This notebook follows a 75-residue minibinder as it is modified against a GrpB family protein from bacteria; the sequence used may be only one domain of it. Everything here is computed, not measured: a model predicts each complex and scores its interface, and that score, rather than any assay, decides how each replacement is judged. Whether any of these designs binds in reality is unknown.

Target sequence: MKILKYEKIKARFLPWSEVYLSVAQTLIAFIRTPALDVIHIGSTSAKIGGKGIIDLSVLYEDGDLDLAVGHLKALGFQDQISAKPFPPERPRKDGTIFYEGEKYFVHVHVIKKECEEHQKQMLYKEYMLANPHARKAYEQTKQSILANGITEQEAYGALKSPFVKSILNQTTLREG

Starting binder sequence: MIDLSDNFYLEISRDKDGFLQAHVIDKKTGEKIFSTPFLPAQFEDLIETLRRFVKYYETGNLAALIDEDDYDDYS

Here is the predicted structure of the unmutated complex.
Amino acid sequence: MKILKYEKIKARFLPWSEVYLSVAQTLIAFIRTPALDVIHIGSTSAKIGGKGIIDLSVLYEDGDLDLAVGHLKALGFQDQISAKPFPPERPRKDGTIFYEGEKYFVHVHVIKKECEEHQKQMLYKEYMLANPHARKAYEQTKQSILANGITEQEAYGALKSPFVKSILNQTTLREG
Amino acid sequence: MIDLSDNFYLEISRDKDGFLQAHVIDKKTGEKIFSTPFLPAQFEDLIETLRRFVKYYETGNLAALIDEDDYDDYS
Repeated sequence: MKILKYEKIKARFLPWSEVYLSVAQTLIAFIRTPALDVIHIGSTSAKIGGKGIIDLSVLYEDGDLDLAVGHLKALGFQDQISAKPFPPERPRKDGTIFYEGEKYFVHVHVIKKECEEHQKQMLYKEYMLANPHARKAYEQTKQSILANGITEQEAYGALKSPFVKSILNQTTLREG
Repeated sequence: MIDLSDNFYLEISRDKDGFLQAHVIDKKTGEKIFSTPFLPAQFEDLIETLRRFVKYYETGNLAALIDEDDYDDYS
């Protein structure tokens, strides 16, 4: 497997596909080490259509942040290009792969194992997998933004944020 | 009816699939300039975001829409 240069894309809506699970599993096997667990997160892990970007989290133990970042850079993942990148304690690395002749964009989050962000990611995924009504509402939210002609990534992200926040708040309250 | 600005207000309906729909309405023309489904738990955050959206719509200023505390953690 070769990690290619990442490019920003316009917001789009693609139906969910089981191939996303195969792509994610191939990436997990490529990235993981004895010291670094890797999990599939986000919409592609939860049967939710959208941009078709594969979101992964690399989970590091205390003191291993630089090891994890260095490993991803050595594999070919690149620093996030953004006016507002993720915080240094939980950065995102980006890349592109080909899988069975098709291009996939990949976001790799580097987070501390069992931190609040890791817990939120897992609770979000479990909730969305268990709630078809919520999955359909999220897909319709994404489609409505695009139907109003909004494809610029920052505007798209801002308009879908209330949905994501509501789910995170519900899952956090259930665990609190 | 909830005011979003001097020129826009929020109207809520239920769509054919049973989801709540938020509609941003121009007070002067009655035109819907934006519509989105939402879950009840979203309501307060949605209102805040739609108030930012109408500022963005009126001015063209993308910075008016962006919440500085948000990170796009989920695609």

The site on the target is mostly helical. One stretch runs from H133 to N148 and another from E154 to Q170, with E117 to Y124 alongside. Greasy residues (A137, I145, L159, P162, F163, V164) sit among basic ones (K84, K136, K142, K160, K165). The binder meets this surface with three elements: a strand around F34 to P37, a helix that includes Q42 to F53, and a long, acidic C-terminal loop. In the starting model, the binder's F19 lies against the target's H133 and K136, its F53 against I150 and L159, and its D70 forms a salt bridge with K165.

Round 1 tries T36I, on the binder's third strand. The replacement is predicted to bind better and becomes the parent sequence. T36 makes only glancing contact with the target's T141 and S144, while I36 settles against T141 and I145. The likely reason is that a larger, fully greasy side chain suits I145 better than threonine does, even though the neighboring F34 loses its own contact with I145.

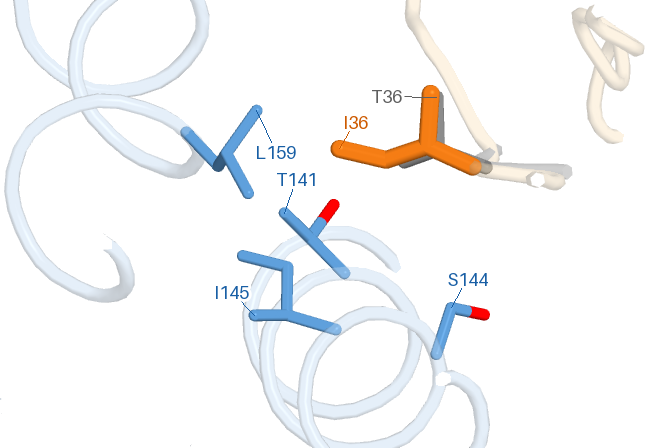
Close-up of T36I, with the old side chain in gray, the new one in orange and target residues T141, S144, I145 and L159 in blue. Here and below, any dashes link polar atoms that lie close in one sampled model; the description keeps to bonds found in a majority of the models.

Round 2 combines Q42D on the helix with L62Y and S75D in the C-terminal loop. Predicted affinity falls sharply, and the parent sequence stays. D42 loses Q42's contact with the target's F163, while Y62 keeps A155 and adds E154. D75 gains a salt bridge with K142 but gives up S75's hydrogen bond to D55 and its backbone bond to K142. Placing an acid near the target's own D55 may cost more than the new salt bridge returns, though three changes made together can't be separated.

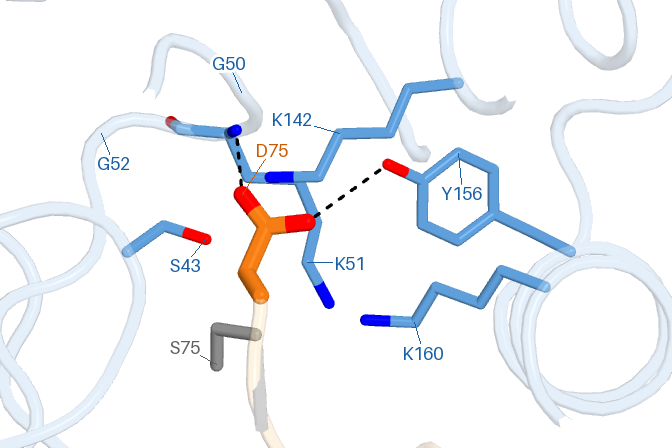
Close-up of S75D with target residues S43, G50, K51, G52, K142, Y156 and K160.

Round 3 tests L39I alone, in the loop between strand and helix. It is predicted to be harmless, no better and no worse, so the parent sequence is kept. L39 rests on the target's A137 and F163; I39 touches both only lightly. Farther away, the binder's D73 loses its salt bridge with R90. The two side chains are equally greasy and alike in size, which may be why the score hardly moves.

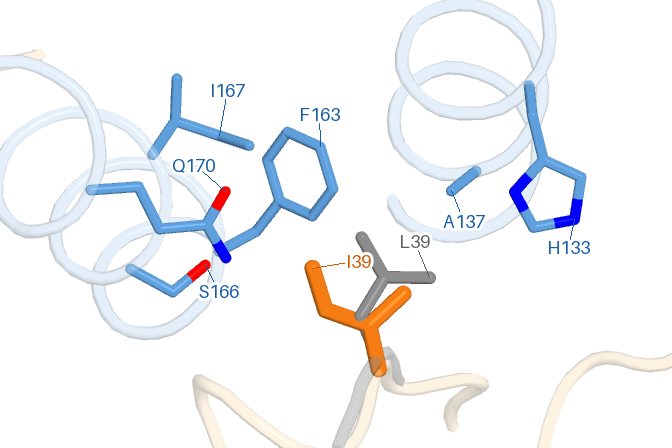
Close-up of L39I with target residues H133, A137, F163, S166, I167 and Q170.

Round 4 pairs P37V, at the end of the third strand, with A41E, at the start of the helix. Together they are predicted to be helpful, and both are carried forward. P37 only packs against the target's Q140, T141 and S144. V37 still packs on Q140 and S144, and its backbone now hydrogen-bonds to T141 and S144. E41 adds a hydrogen bond to Q170. Valine's freer backbone is a plausible source of the gain, but this round can't divide the credit.

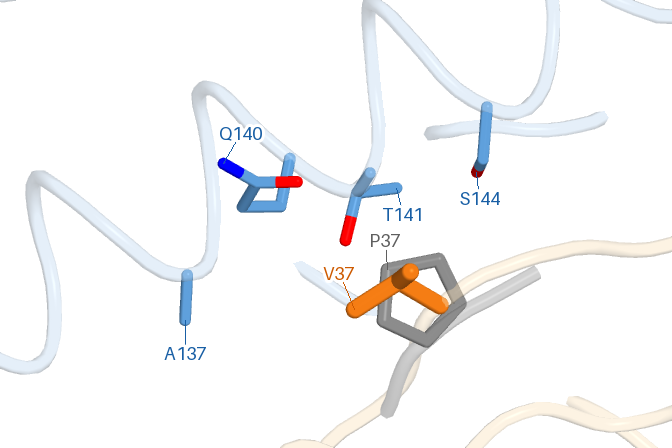
Close-up of P37V with target residues A137, Q140, T141 and S144.

Round 5 replaces a small helix residue with a large aromatic one, T49Y. Predicted affinity drops by a wide margin, and the replacement is not kept. Y49 still packs on the target's L159 and P162, and even gains a hydrogen bond to the backbone of L159. Meanwhile the binder's D45 and L46 both lose P162, and V37 loses S144. The ring is probably too bulky here, displacing neighbors that shared the same surface.

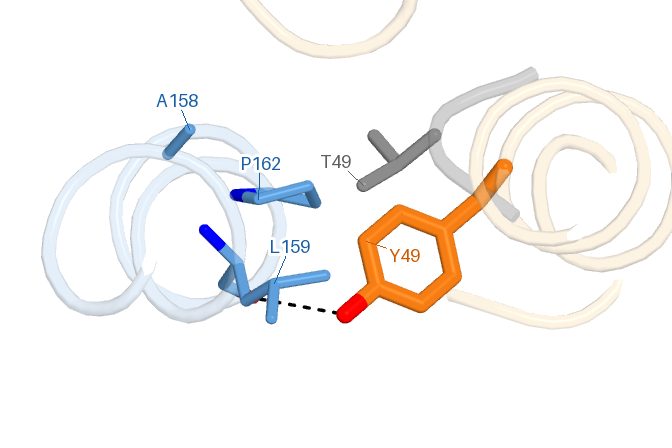
Close-up of T49Y with target residues A158, L159 and P162.

Round 6 brings D15N on the first strand, L39I again, and Q42A on the helix. This set is predicted to bind better, and all three replacements enter the parent sequence. D15 has no steady contact, whereas N15 hydrogen-bonds to the target's Q140, as the binder's D17 now does too. I39 keeps F163 but not A137, and A42 keeps only P162 of Q42's three contacts. The new polar contacts at Q140 may matter most, since L39I alone changes little, but D15N and Q42A are not tested apart.

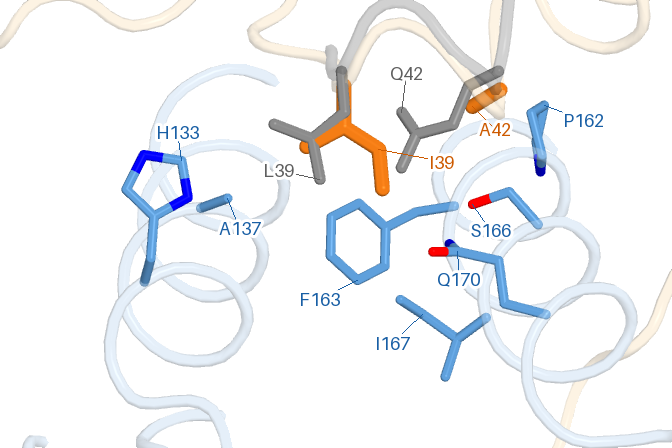
Close-up of L39I and Q42A with target residues H133, A137, P162, F163, S166, I167 and Q170.

Round 7 tries D17F, F38S and F53L together. The prediction is level with the parent sequence, which therefore stands. F17 trades D17's hydrogen bond to the target's Q140 for packing on Q140 and K136, plus a backbone hydrogen bond to H133. S38, like F38, has only slight contact. L53 loses I150 and merely grazes L159, where F53 packs on both. Gains at 17 may be offsetting losses at 53, but the round shows only the sum.

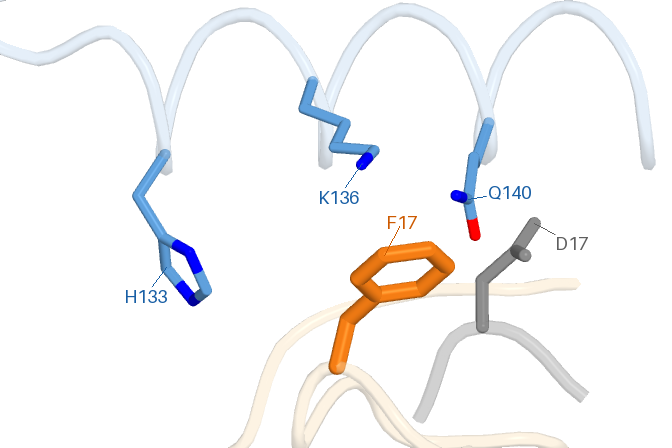
Close-up of D17F with target residues H133, K136 and Q140, the old binder laid onto the new pose.

Round 8 changes F38K, Y71H and S75E. The combination is predicted to be badly harmful and is dropped. Y71 hydrogen-bonds to the target's E117, bonds through its backbone to S161 and packs on V164 and L168; H71 has none of these, only a hydrogen bond to the backbone of P85. E75 loses S75's hydrogen bonds to S43, K142 and D55. K38 has no steady contact. A charged acid close to D55 is again a reasonable suspect, as is the loss of the tyrosine, and the round can't choose between them.

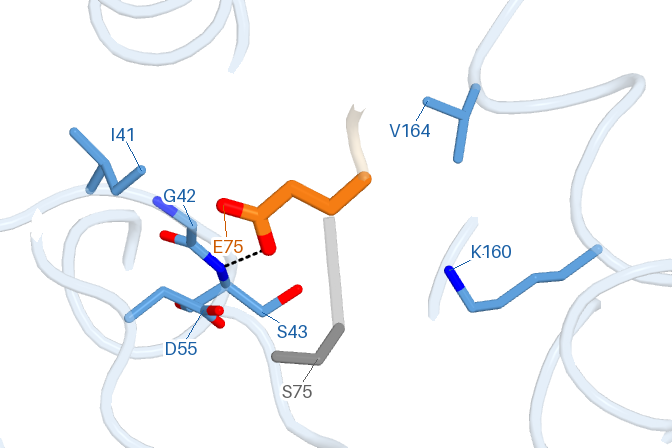
Close-up of S75E with target residues I41, G42, S43, D55, K160 and V164, the old binder laid onto the new pose.

Round 9 sets S35N beside two reversions, I39L and E41A. Predicted affinity is essentially unchanged, so the parent sequence remains. N35 keeps the backbone hydrogen bond to the target's N148 and adds one from its side chain. L39 regains A137 while holding F163, and A41 barely reaches Q170, on which E41 packs. The extra polar contact brings no visible benefit, perhaps because the backbone bond already serves N148.

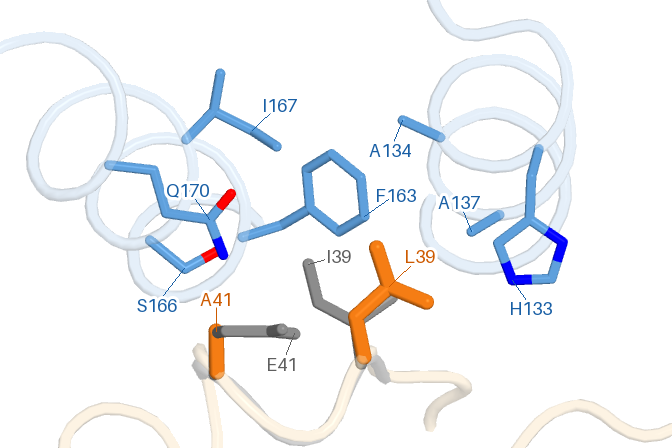
Close-up of I39L and E41A with target residues H133, A134, A137, F163, S166, I167 and Q170.

Round 10 is a single change on the helix, Y56I. It is predicted to bind worse, and the tyrosine stays. Neither Y56 nor I56 has a steady contact with the target, so direct contacts don't explain the result. What shifts is nearby: the binder's T49 loses P162 and F53 loses L159, while L62 gains I150. Y56 may help hold the helix in position, but that is only an inference.

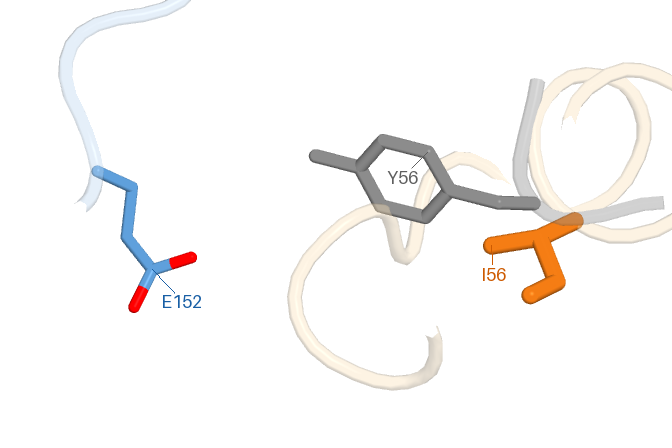
Close-up of Y56I with target residue E152.

Round 11 joins I39L and E41A once more, now with D45S on the helix. The set is predicted to be harmless, and nothing is carried forward. S45 packs on the target's P162 just as D45 does, L39 regains A137, and A41 again loses its hold on Q170. P162 is uncharged, so a negative charge at 45 probably has little to do there.

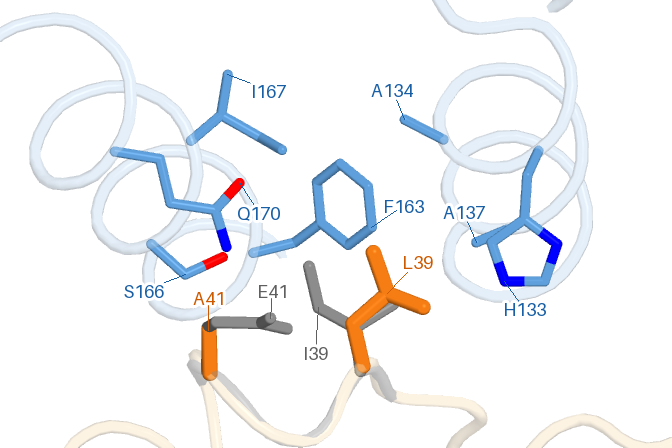
Close-up of I39L and E41A with target residues H133, A134, A137, F163, S166, I167 and Q170.

Round 12 isolates position 41 with E41L. There is no real change in predicted binding, and E41 is retained. L41 packs on the target's S166 as well as Q170, where E41 has only Q170. Both neighbors are polar, which may be why a greasier side chain earns nothing extra.

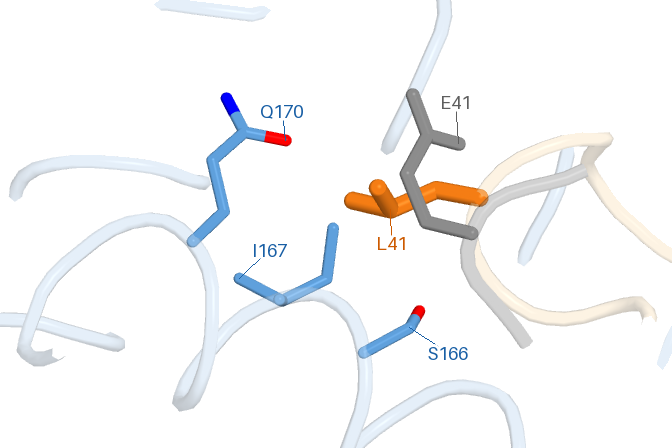
Close-up of E41L with target residues S166, I167 and Q170.

Round 13 reverses a charge in the C-terminal loop with E68R. It too leaves the prediction about where it was, and the parent sequence is kept. E68 hydrogen-bonds through its backbone to the target's K84, and R68 barely touches that lysine. Two positive charges would not be expected to attract, yet the score hardly responds, so this contact seems to carry little weight.

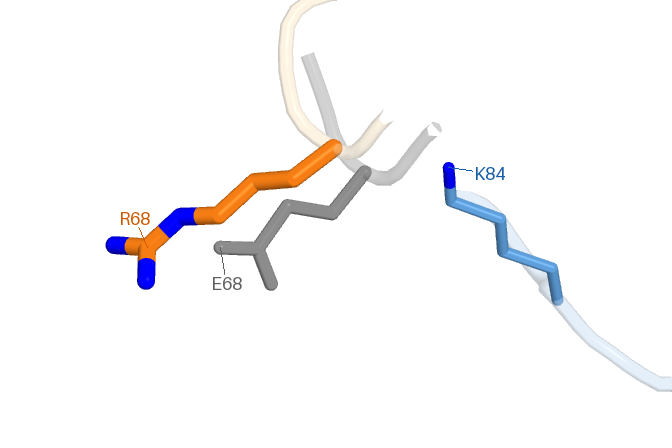
Close-up of E68R with target residue K84.

Round 14 puts proline back on the third strand with V37P, alongside I39L. The pair is predicted to bind worse and is rejected. P37 keeps its backbone hydrogen bond to the target's T141 but loses the one to S144, along with its packing there. L39 gains A134 and A137. Because exchanges between leucine and isoleucine at 39 look neutral elsewhere, suspicion falls on proline, whose backbone has less capacity for hydrogen bonding.

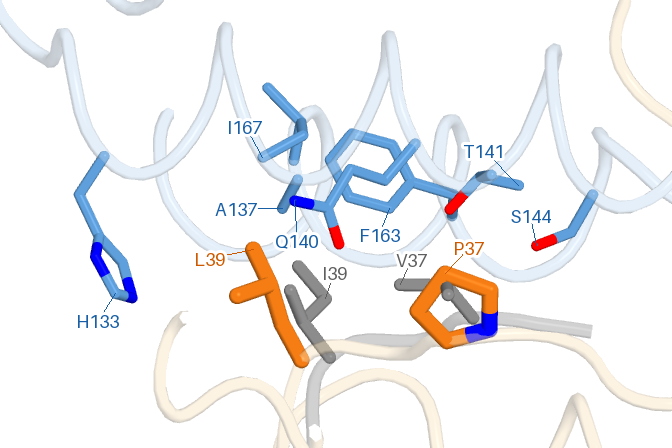
Close-up of V37P and I39L with target residues H133, A137, Q140, T141, S144, F163 and I167.

Round 15 replaces an aromatic loop residue with a charged one, Y74K. It is predicted to be harmless, and Y74 stays by default. Y74 packs on the target's Q121, Y124 and V164; K74 has no steady contact at all. That packing appears dispensable in the model, though the contacts don't show what makes up for it.

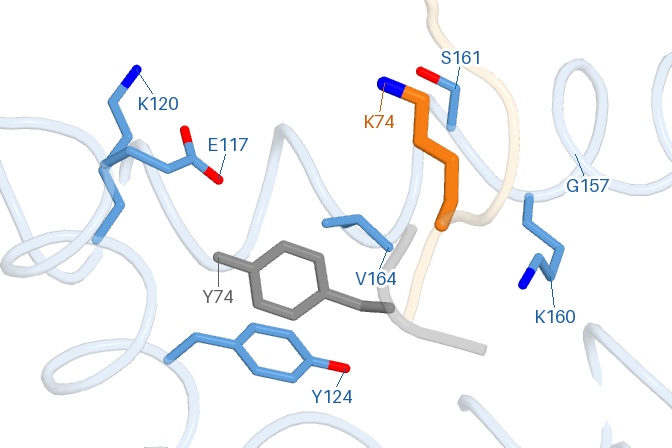
Close-up of Y74K with target residues E117, K120, Y124, G157, K160, S161 and V164.

The best design is therefore the parent sequence set in round 6, carrying D15N, T36I, P37V, L39I, A41E and Q42A. It is predicted to bind far better than the starting design.

Final binder sequence: MIDLSDNFYLEISRNKDGFLQAHVIDKKTGEKIFSIVFIPEAFEDLIETLRRFVKYYETGNLAALIDEDDYDDYS

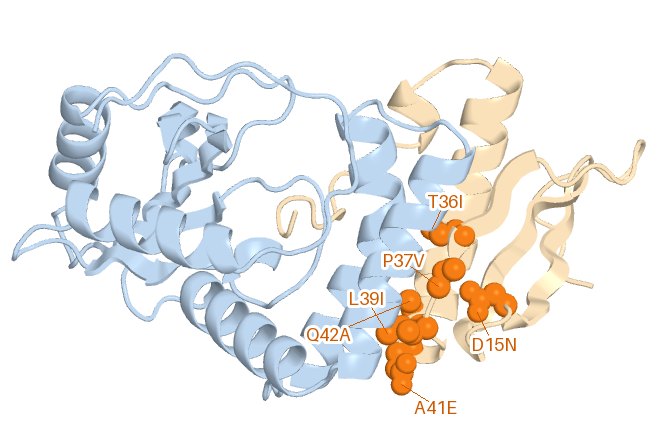
The whole final complex, with the target in pale blue, the binder in pale orange and the side chains that differ from the start as orange spheres.

What does this target want from a binder? The predictions favor a greasy, branched strand facing T141, S144 and I145. Isoleucine at 36 has the clearest support, since it is tested alone. Valine at 37 fits both rounds that touch it, though never in isolation, and proline is best avoided there. On the helix, they favor a small residue at 49, beside L159 and P162, and tyrosine at 56 for reasons the contacts leave open. Alanine at 42 and asparagine at 15 arrive in a helpful set, so their separate worth is unknown.

At the end of the loop, a small, uncharged serine at 75 suits the pocket near S43, D55 and K142; both rounds that put an acid there fare far worse, though always with other changes. Y71 is worth keeping on similar, shared evidence. Positions 39, 41, 68 and 74 look forgiving: leucine or isoleucine serves at 39, and alanine, glutamate or leucine at 41. F19, F34, L65 and D70 also line the modelled interface, with D70 pairing with K165, but they are never varied, so their importance remains an expectation. The broader caution is that a new contact is not a gain in itself: Y49 and D75 both add hydrogen bonds, in designs predicted to be much worse.